# Redesigning a minibinder, one mutant at a time

The target is a bacterial dinitrogenase iron-molybdenum cofactor biosynthesis domain-containing protein.

Target sequence: MRVAITTWENRISPVADSAREMLVVDLGGGRILRSRHEHFEDESLFERAGKLAEWTVETFICGAISEFYSGLVEGYGIRLIPFVHGEIDEVLNAFMHNSLAGPPCDGRDYQPGARGLIQ

Starting binder: MVRDKAREFFEKVDRRNFAREARRYLVKYFRKKKGGGGLGEEILELAEEMFEFLKKNEHNKEEKFTAFEIFLDTFERFLRRRLQ

A model of the two together, with the target as the first chain:
């Protein structure tokens, strides 16, 4: 299974549209089989969504994402899991245990984020 | 509508207190949209991470404005999906 994650400093990038870093991960048997970092500089959101499809990404995990970008990604048949936060290792572990979802409205299917509030 | 509210916020916010003012705005915004509960705390955590990201990456004012609009827009779409 191939998963893409927009990242920033070992965390989910808070806004996918602004992210310059992406981690592409092959998962199998409850483990990370391999991963690679991809960089974006001047590519449009259209070009970035096309790359996800070209790389045969099955699931895209991100933070906030525009309707335009999300529509492009989903238009390729890629599963989108938006509005996720936390450290990459924790997010991938939650995803592999089938317990990752966006922030809940009423608590179902939600696994808490990695970090508590700053006082 | 979301764009208008985000613009209004950014036009009035004091940059020295950006995170605090944004947190206060989001609490008010979430209460208006859903009527309270634990969801607000989770969304506030996400918002704080967004503001730390924007602060650390030295984004200009327009980029911060756009990121905040996308955040509110994403939340609105997420909320609509959950309430329907």
């Amino acid at each position: 299974m191939r998963v893409a994650i927009t990242t920033w400093e070992n965390r989910i990038s808070p806004v996918a549209d602004s992210a310059r870093e992406m981690l592409v991960v092959d998962l199998g048997g409850g483990r990370i089989l391999r991963s690679r970092h991809e960089h974006f500089e001047d590519e449009s959101l259209f070009e970035r969504a096309g790359k996800l499809a070209e790389w045969t990404v099955e699931t895209f995990i991100c933070g906030a994402i525009s309707e335009f970008y999300s529509g492009l990604v989903e238009g390729y048949g890629i599963r989108l899991i938006p509005f996720v936060h936390g450290e990459i290792d924790e997010v991938l572990n939650a995803f592999m245990h089938n317990s990752l979802a966006g922030p809940p409205c009423d608590g179902r299917d939600y696994q808490p984020g990695a970090r508590g509030l700053i006082q | 509508m979301v764009r208008d509210k985000a613009r209004e916020f950014f036009e009035k916010v004091d940059r020295r207190n950006f995170a605090r003012e944004a947190r206060r705005y989001l609490v008010k915004y979430f209460r208006k949209k859903k009527g309270g509960g634990g969801l607000g705390e989770e969304i506030l955590e996400l918002a704080e991470e967004m503001f730390e990201f924007l602060k650390k990456n030295e984004h200009n004012k327009e980029e911060k404005f756009t990121a905040f609009e996308i955040f509110l827009d994403t939340f609105e779409r997420f909320l609509r999906r959950r309430l329907q």

All structures and binding outcomes here are computed, and none has been checked by measurement.

## Phenylalanine in place of Glu48, leucine in place of Arg77

What if the binder's helices 3 and 4 each trade a charge for a hydrophobic group? The swap is predicted to be damaging. Neither version docks convincingly, so contacts cannot say why. The starting design remains the parent, the best binder so far.

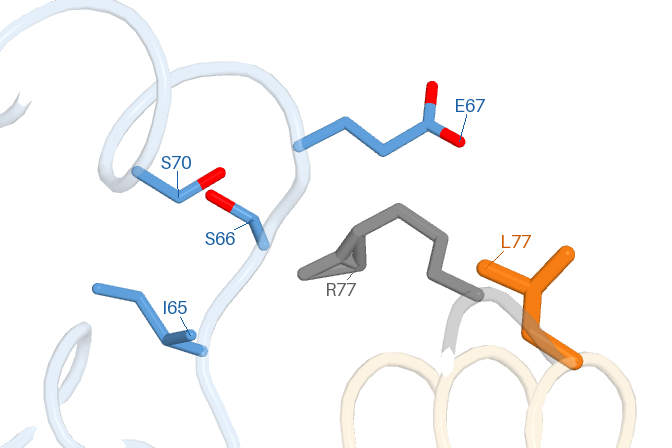
Leucine in place of Arg77 near target Ile65, Ser66 and Glu67, with the old side chain gray, the new orange and the target blue. In every panel, a dashed line is a polar contact in that particular model; some don't hold up in repeat predictions, and the text doesn't count them.

## Aspartate in place of Glu42, leucine in place of Phe78

Do smaller side chains on those helices matter? They are predicted to be tolerated. The binding position stays uncertain, and the parent is kept.

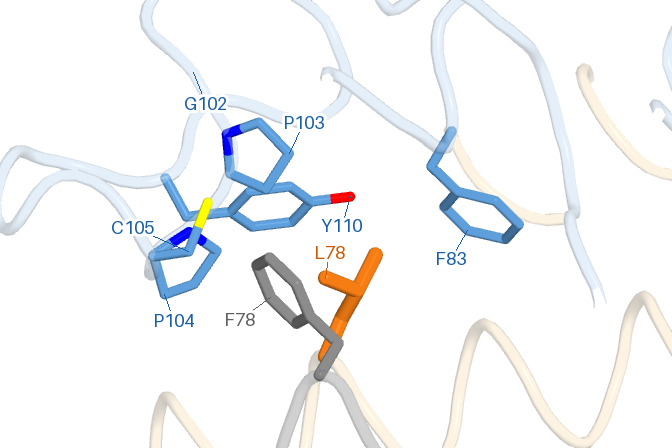
Leucine in place of Phe78, with target Phe83 and Tyr110.

## Aspartate in place of Glu45, glutamine in place of Glu49

How about shortening one helix 3 acid and neutralizing another? The prediction is neutral, again without a reliable complex. Neither change is retained.

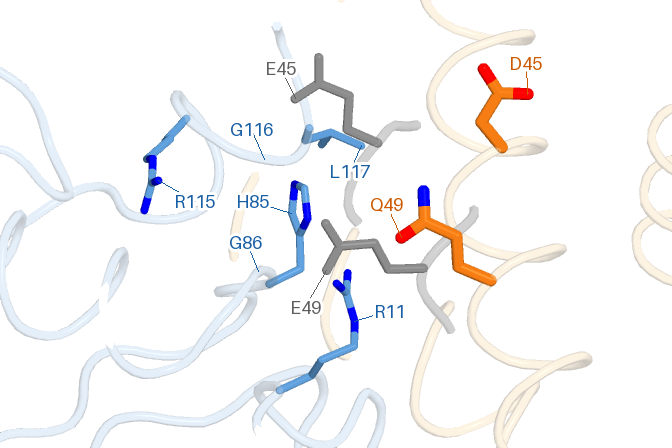
Aspartate in place of Glu45 and glutamine in place of Glu49, with target Arg11 and His85.

## Tryptophan in place of Leu39, leucine in place of Ala67

Does bulk in a loop and on helix 4 make a difference? It is predicted to be tolerated, but no clear docking emerges and the parent stays.

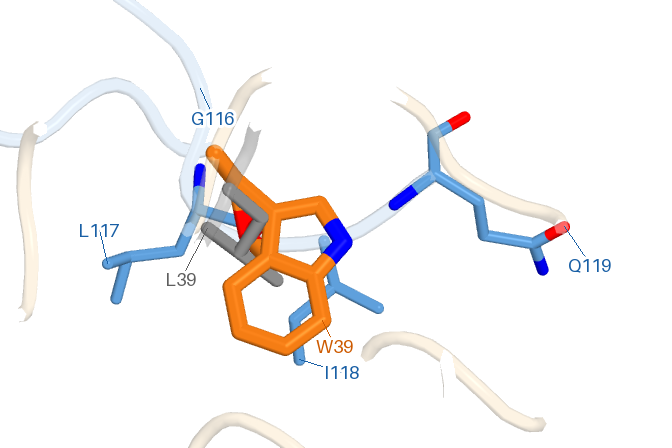
Tryptophan in place of Leu39 near target Leu117 and Ile118, with the old binder overlaid on the new pose.

## Alanine in place of Phe75

What happens when helix 4 loses an aromatic ring? This change is predicted to be advantageous. The binder now adopts a credible pose, with Ala75 resting against the target's Phe83. The larger side chain probably left too little room for that target ring. This mutant becomes the parent.

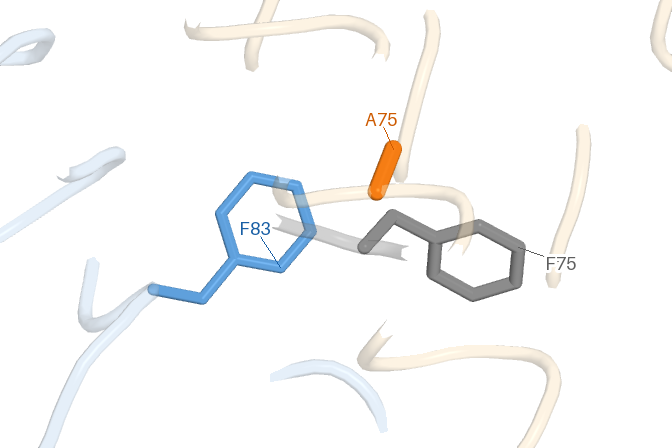
Alanine in place of Phe75, beside target Phe83.

## Alanine in place of Leu46, glutamate in place of Asn57

And a trim on helix 3, paired with an acid in the following loop? The pair is predicted to be advantageous and is carried forward. Asn57 only grazed the target's Trp8 and Arg20, whereas Glu57 packs against Trp8, hydrogen-bonds to both and forms a salt bridge with Arg20.

Ala46 gives up leucine's packing against target Phe83 and His85, while the binder's Glu45 settles against His85. The new polar links are a plausible benefit, though neither change is tested alone.

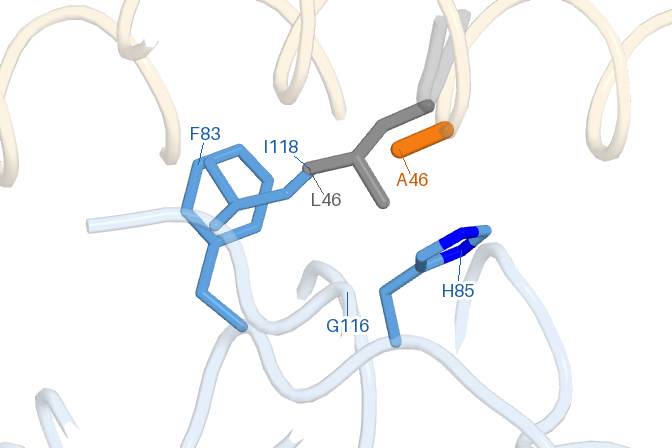
Alanine in place of Leu46, with target Phe83 and His85.

## Isoleucine in place of Thr74, tyrosine in place of Ala75 and Arg82

How does helix 4 take three substitutions? They are predicted to be severely damaging and are discarded. No dependable pose survives. Isoleucine lacks the hydroxyl with which Thr74 could bond to the backbone of target Ile65, and Tyr75 may bring back crowding at target Phe83. Arg82 had only glancing contacts.

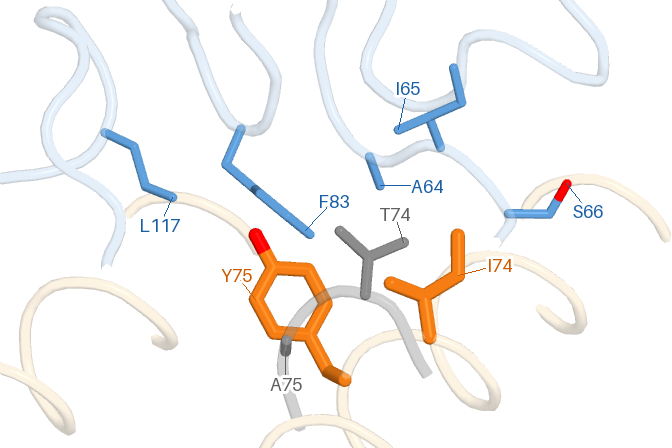
Isoleucine in place of Thr74 and tyrosine in place of Ala75, with target Ala64, Ile65 and Phe83.

## Leucine in place of Ala67, serine in place of Thr74

What if one helix 4 residue grows while another shrinks? The result is predicted to be advantageous, making this the new parent. Leu67 packs against target Val15, which alanine only brushed. Ser74 preserves threonine's contacts with target Ala64 and Phe83 and its hydrogen bond to the Ile65 backbone.

The binder also shifts: its Ala46 reaches target Phe83, while some contacts go, including its Arg77 salt bridge to target Glu67. Leu67 made no apparent difference earlier, perhaps because that binder had no settled position.

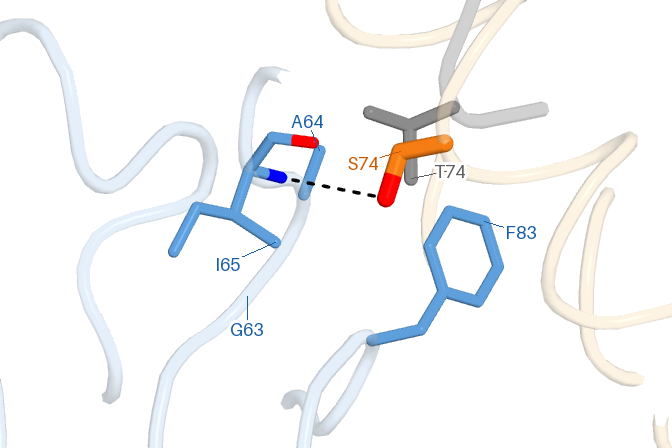
Serine in place of Thr74, with target Ala64, Ile65 and Phe83.

## Tyrosine in place of Phe53 and His59

What do tyrosines do on helix 3 and the next loop? Together they are predicted to be advantageous, and both are kept. Tyr53 retains phenylalanine's packing against target Trp8 and Pro14 and adds hydrogen bonds to the side chain and backbone of target Ser18. The binder's Leu67 now meets Ser18 too. Tyr59 just skims that serine, where histidine had no steady contact, so Tyr53 seems the likelier contributor.

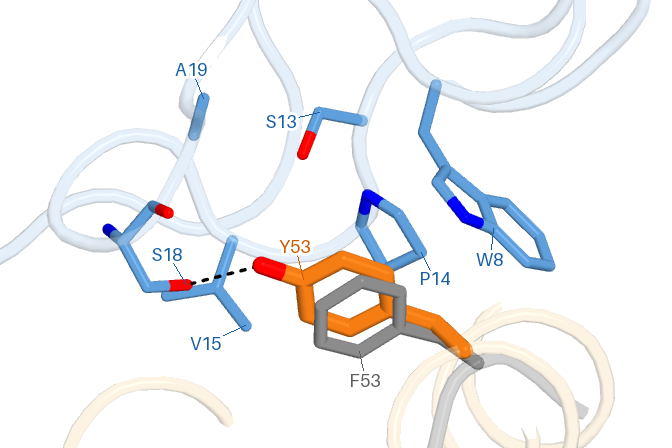
Tyrosine in place of Phe53, with target Trp8, Pro14 and Ser18.

## Isoleucine in place of Ala75

How does a branched side chain fare here? It is predicted to be damaging, so alanine stays. Ile75 still contacts target Phe83, but the binder's Ile43 loses that ring, Tyr53 loses its bond to the target's Ser18 backbone, and Glu57 stops packing against target Trp8. The extra bulk may pry the surfaces apart.

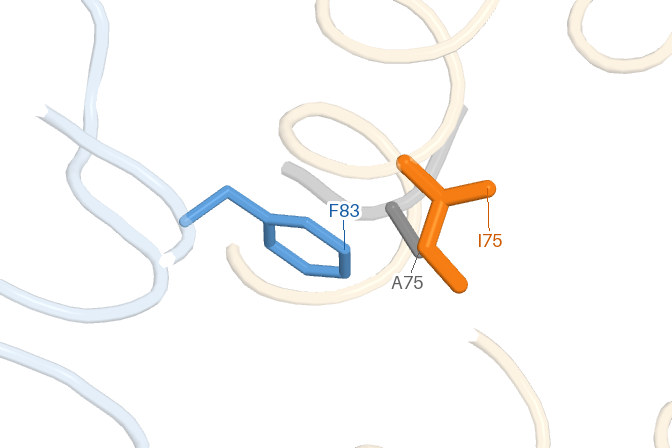
Isoleucine in place of Ala75, beside target Phe83.

## Asparagine in place of Arg82

Does the charge near the end of helix 4 matter? Its removal is predicted to be tolerated. Arginine only brushed the target around Tyr110 and Gln111, and asparagine makes no lasting contact, so little seems at stake. The parent is unchanged.

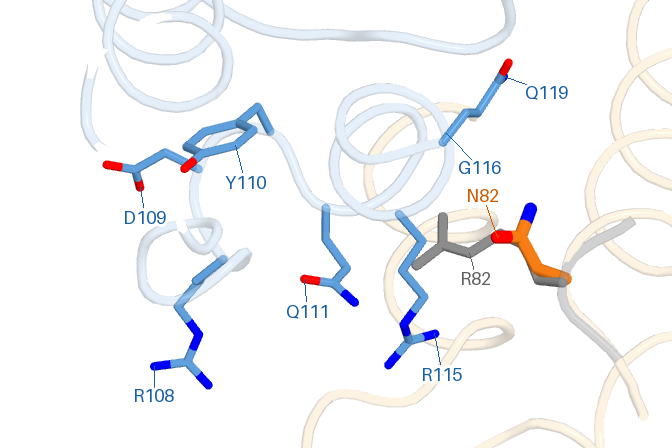
Asparagine in place of Arg82, with target Arg108, Tyr110 and Gln111.

## Glutamine in place of Glu42, arginine in place of Leu67

What about making helices 3 and 4 more positive? This is predicted to be tolerated, without displacing the parent. Gln42, like glutamate, grazes target His85. Arg67 keeps the packing against target Val15 and hydrogen-bonds to Ser18. That may offset two binder losses: Tyr53's bond to the target's Ser18 backbone and Glu57's packing against target Trp8.

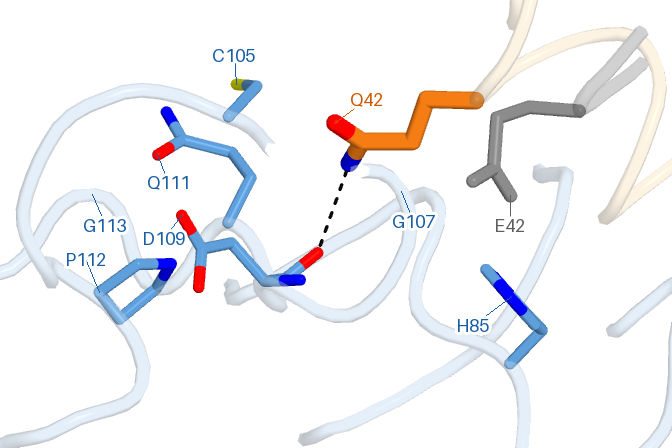
Glutamine in place of Glu42, with target His85 and Gln111.

## Glutamate in place of Ala46, aspartate in place of Ala75, asparagine in place of Arg81

What follows from acids at two alanine sites, plus one fewer arginine? The prediction is heavily damaging, with no trustworthy docking, and the mutant is dropped. Both alanines lay against target Phe83, where burying charge would probably be costly. Arg81 scarcely touched target Pro82, making it a weaker suspect.

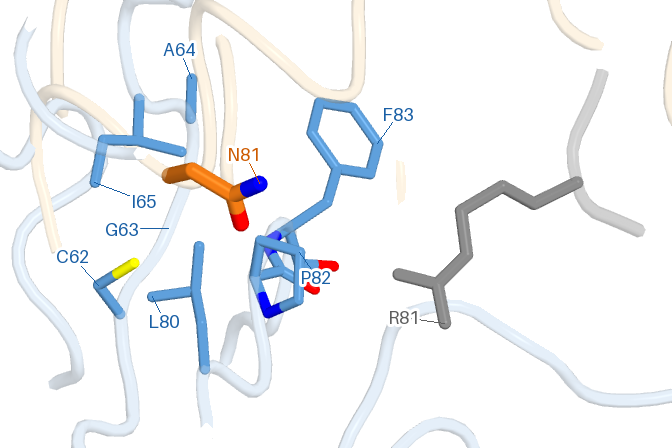
Asparagine in place of Arg81 near target Pro82 and Phe83, with the mutant overlaid on the parent's pose.

## Aspartate in place of Glu42, leucine in place of Glu57

How do a shorter acid and a hydrophobic loop residue combine? They are predicted to be very damaging, and the parent stands. The pose becomes uncertain. Leucine removes a like-charge pairing with target Glu9, but cannot reproduce Glu57's hydrogen bond to target Trp8. That loss seems the likelier cause, since Glu42 is peripheral and has tolerated replacement.

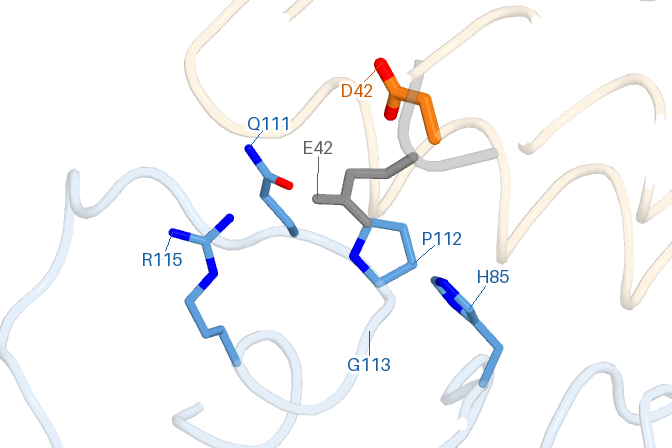
Aspartate in place of Glu42 near target His85 and Arg115, with the mutant overlaid on the parent's pose.

## Phenylalanine in place of Met50, isoleucine in place of Phe65, asparagine in place of Arg82

What if helix 3 gains a ring while helix 4 loses a ring and a charge? The trio is predicted to be advantageous and forms the next parent. Met50 lay against target Pro14, and Phe50 covers Val15 as well, although the binder's Tyr53 loses its bond to the target's Ser18 backbone. Binder position 65 has no steady target contact either way, and Asn82 alone was neutral, so broader hydrophobic packing is a reasonable explanation.

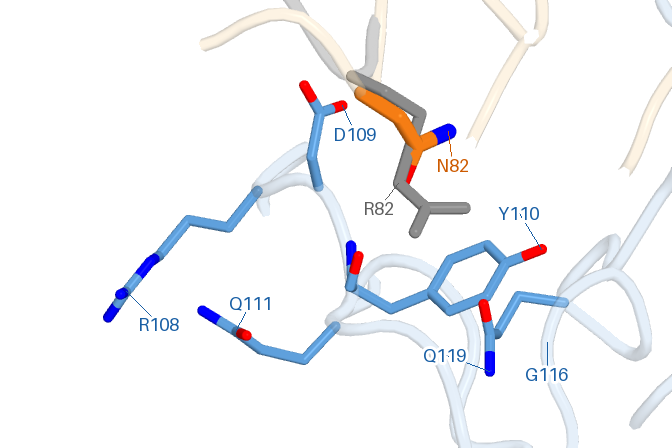
Asparagine in place of Arg82, with target Asp109 and Tyr110.

## Isoleucine in place of Ala6, asparagine in place of Lys34

Do changes on helices 1 and 2 register? They are predicted to be advantageous and join the parent. Neither position steadily touches the target before or after, so contacts leave the gain unexplained.

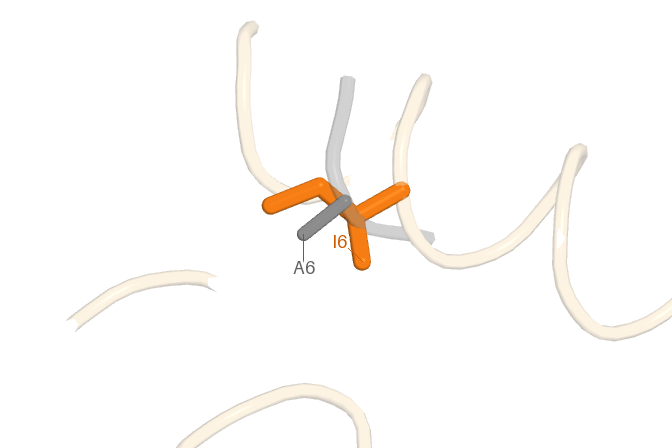
Isoleucine in place of Ala6, with no target residue near enough to draw.

## Phenylalanine in place of Glu49, valine in place of Phe50

What if the ring sits one position earlier on helix 3? This is predicted to be strongly damaging and is rejected. Phe49 packs against target Arg11, Pro14 and His85 but forfeits glutamate's salt bridge to Arg11. Val50 retains target Pro14 but loses Val15, and the binder's Glu45 leaves target His85. New contacts from the binder's Glu52 to target Trp8 and Arg11 apparently cannot compensate.

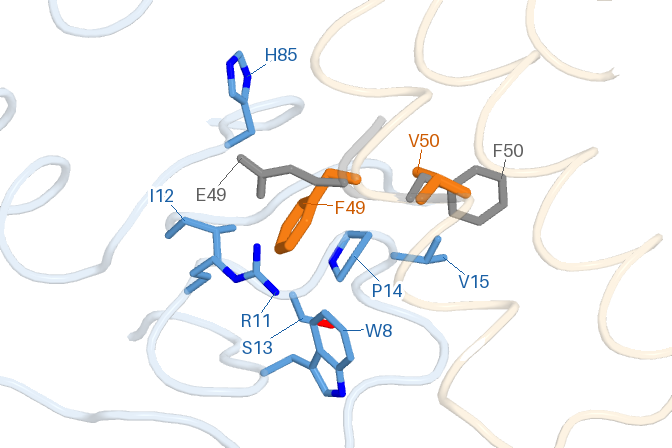
Phenylalanine in place of Glu49 and valine in place of Phe50, with target Arg11, Pro14, Val15 and His85.

## What this target wants

The best design is the parent that gained Ile6 and Asn34. It has a confidently modelled interface and is predicted to bind far better than the start.

Final binder: MVRDKIREFFEKVDRRNFAREARRYLVKYFRKKNGGGGLGEEILEAAEEFFEYLKKEEYNKEEKITLFEIFLDSAERFLRRNLQ

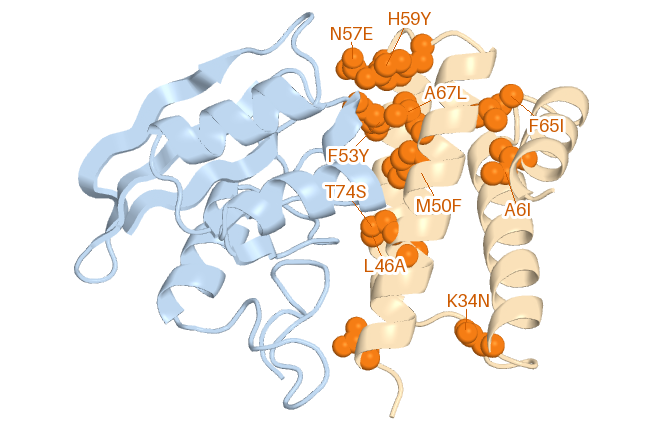
The final complex, with the target pale blue, the binder pale orange and side chains that differ from the start as orange spheres.

The predictions favor a hydrophobic surface on binder helices 3 and 4. Small Ala46 and Ala75 accommodate target Phe83, alongside the binder's Ile43, Phe71 and Phe78. Larger groups suit target Pro14 and Val15, which binder Phe50, Leu67 and Ile70 cover between them, though arginine is tolerated at 67.

They also favor matched polar partners: binder Ser74's small hydroxyl by the target's Ile65 backbone, Tyr53's ring and hydroxyl at target Trp8 and Ser18, and glutamates at 45, 49 and 57 facing target His85, Arg11 and Arg20, respectively.

Above all, they argue against bulk at binder position 75. Less certainly, because those changes came in groups, they discourage acids at 46 or 75, shrinking Phe50, and hydrophobic replacements at 49, 57 or 74.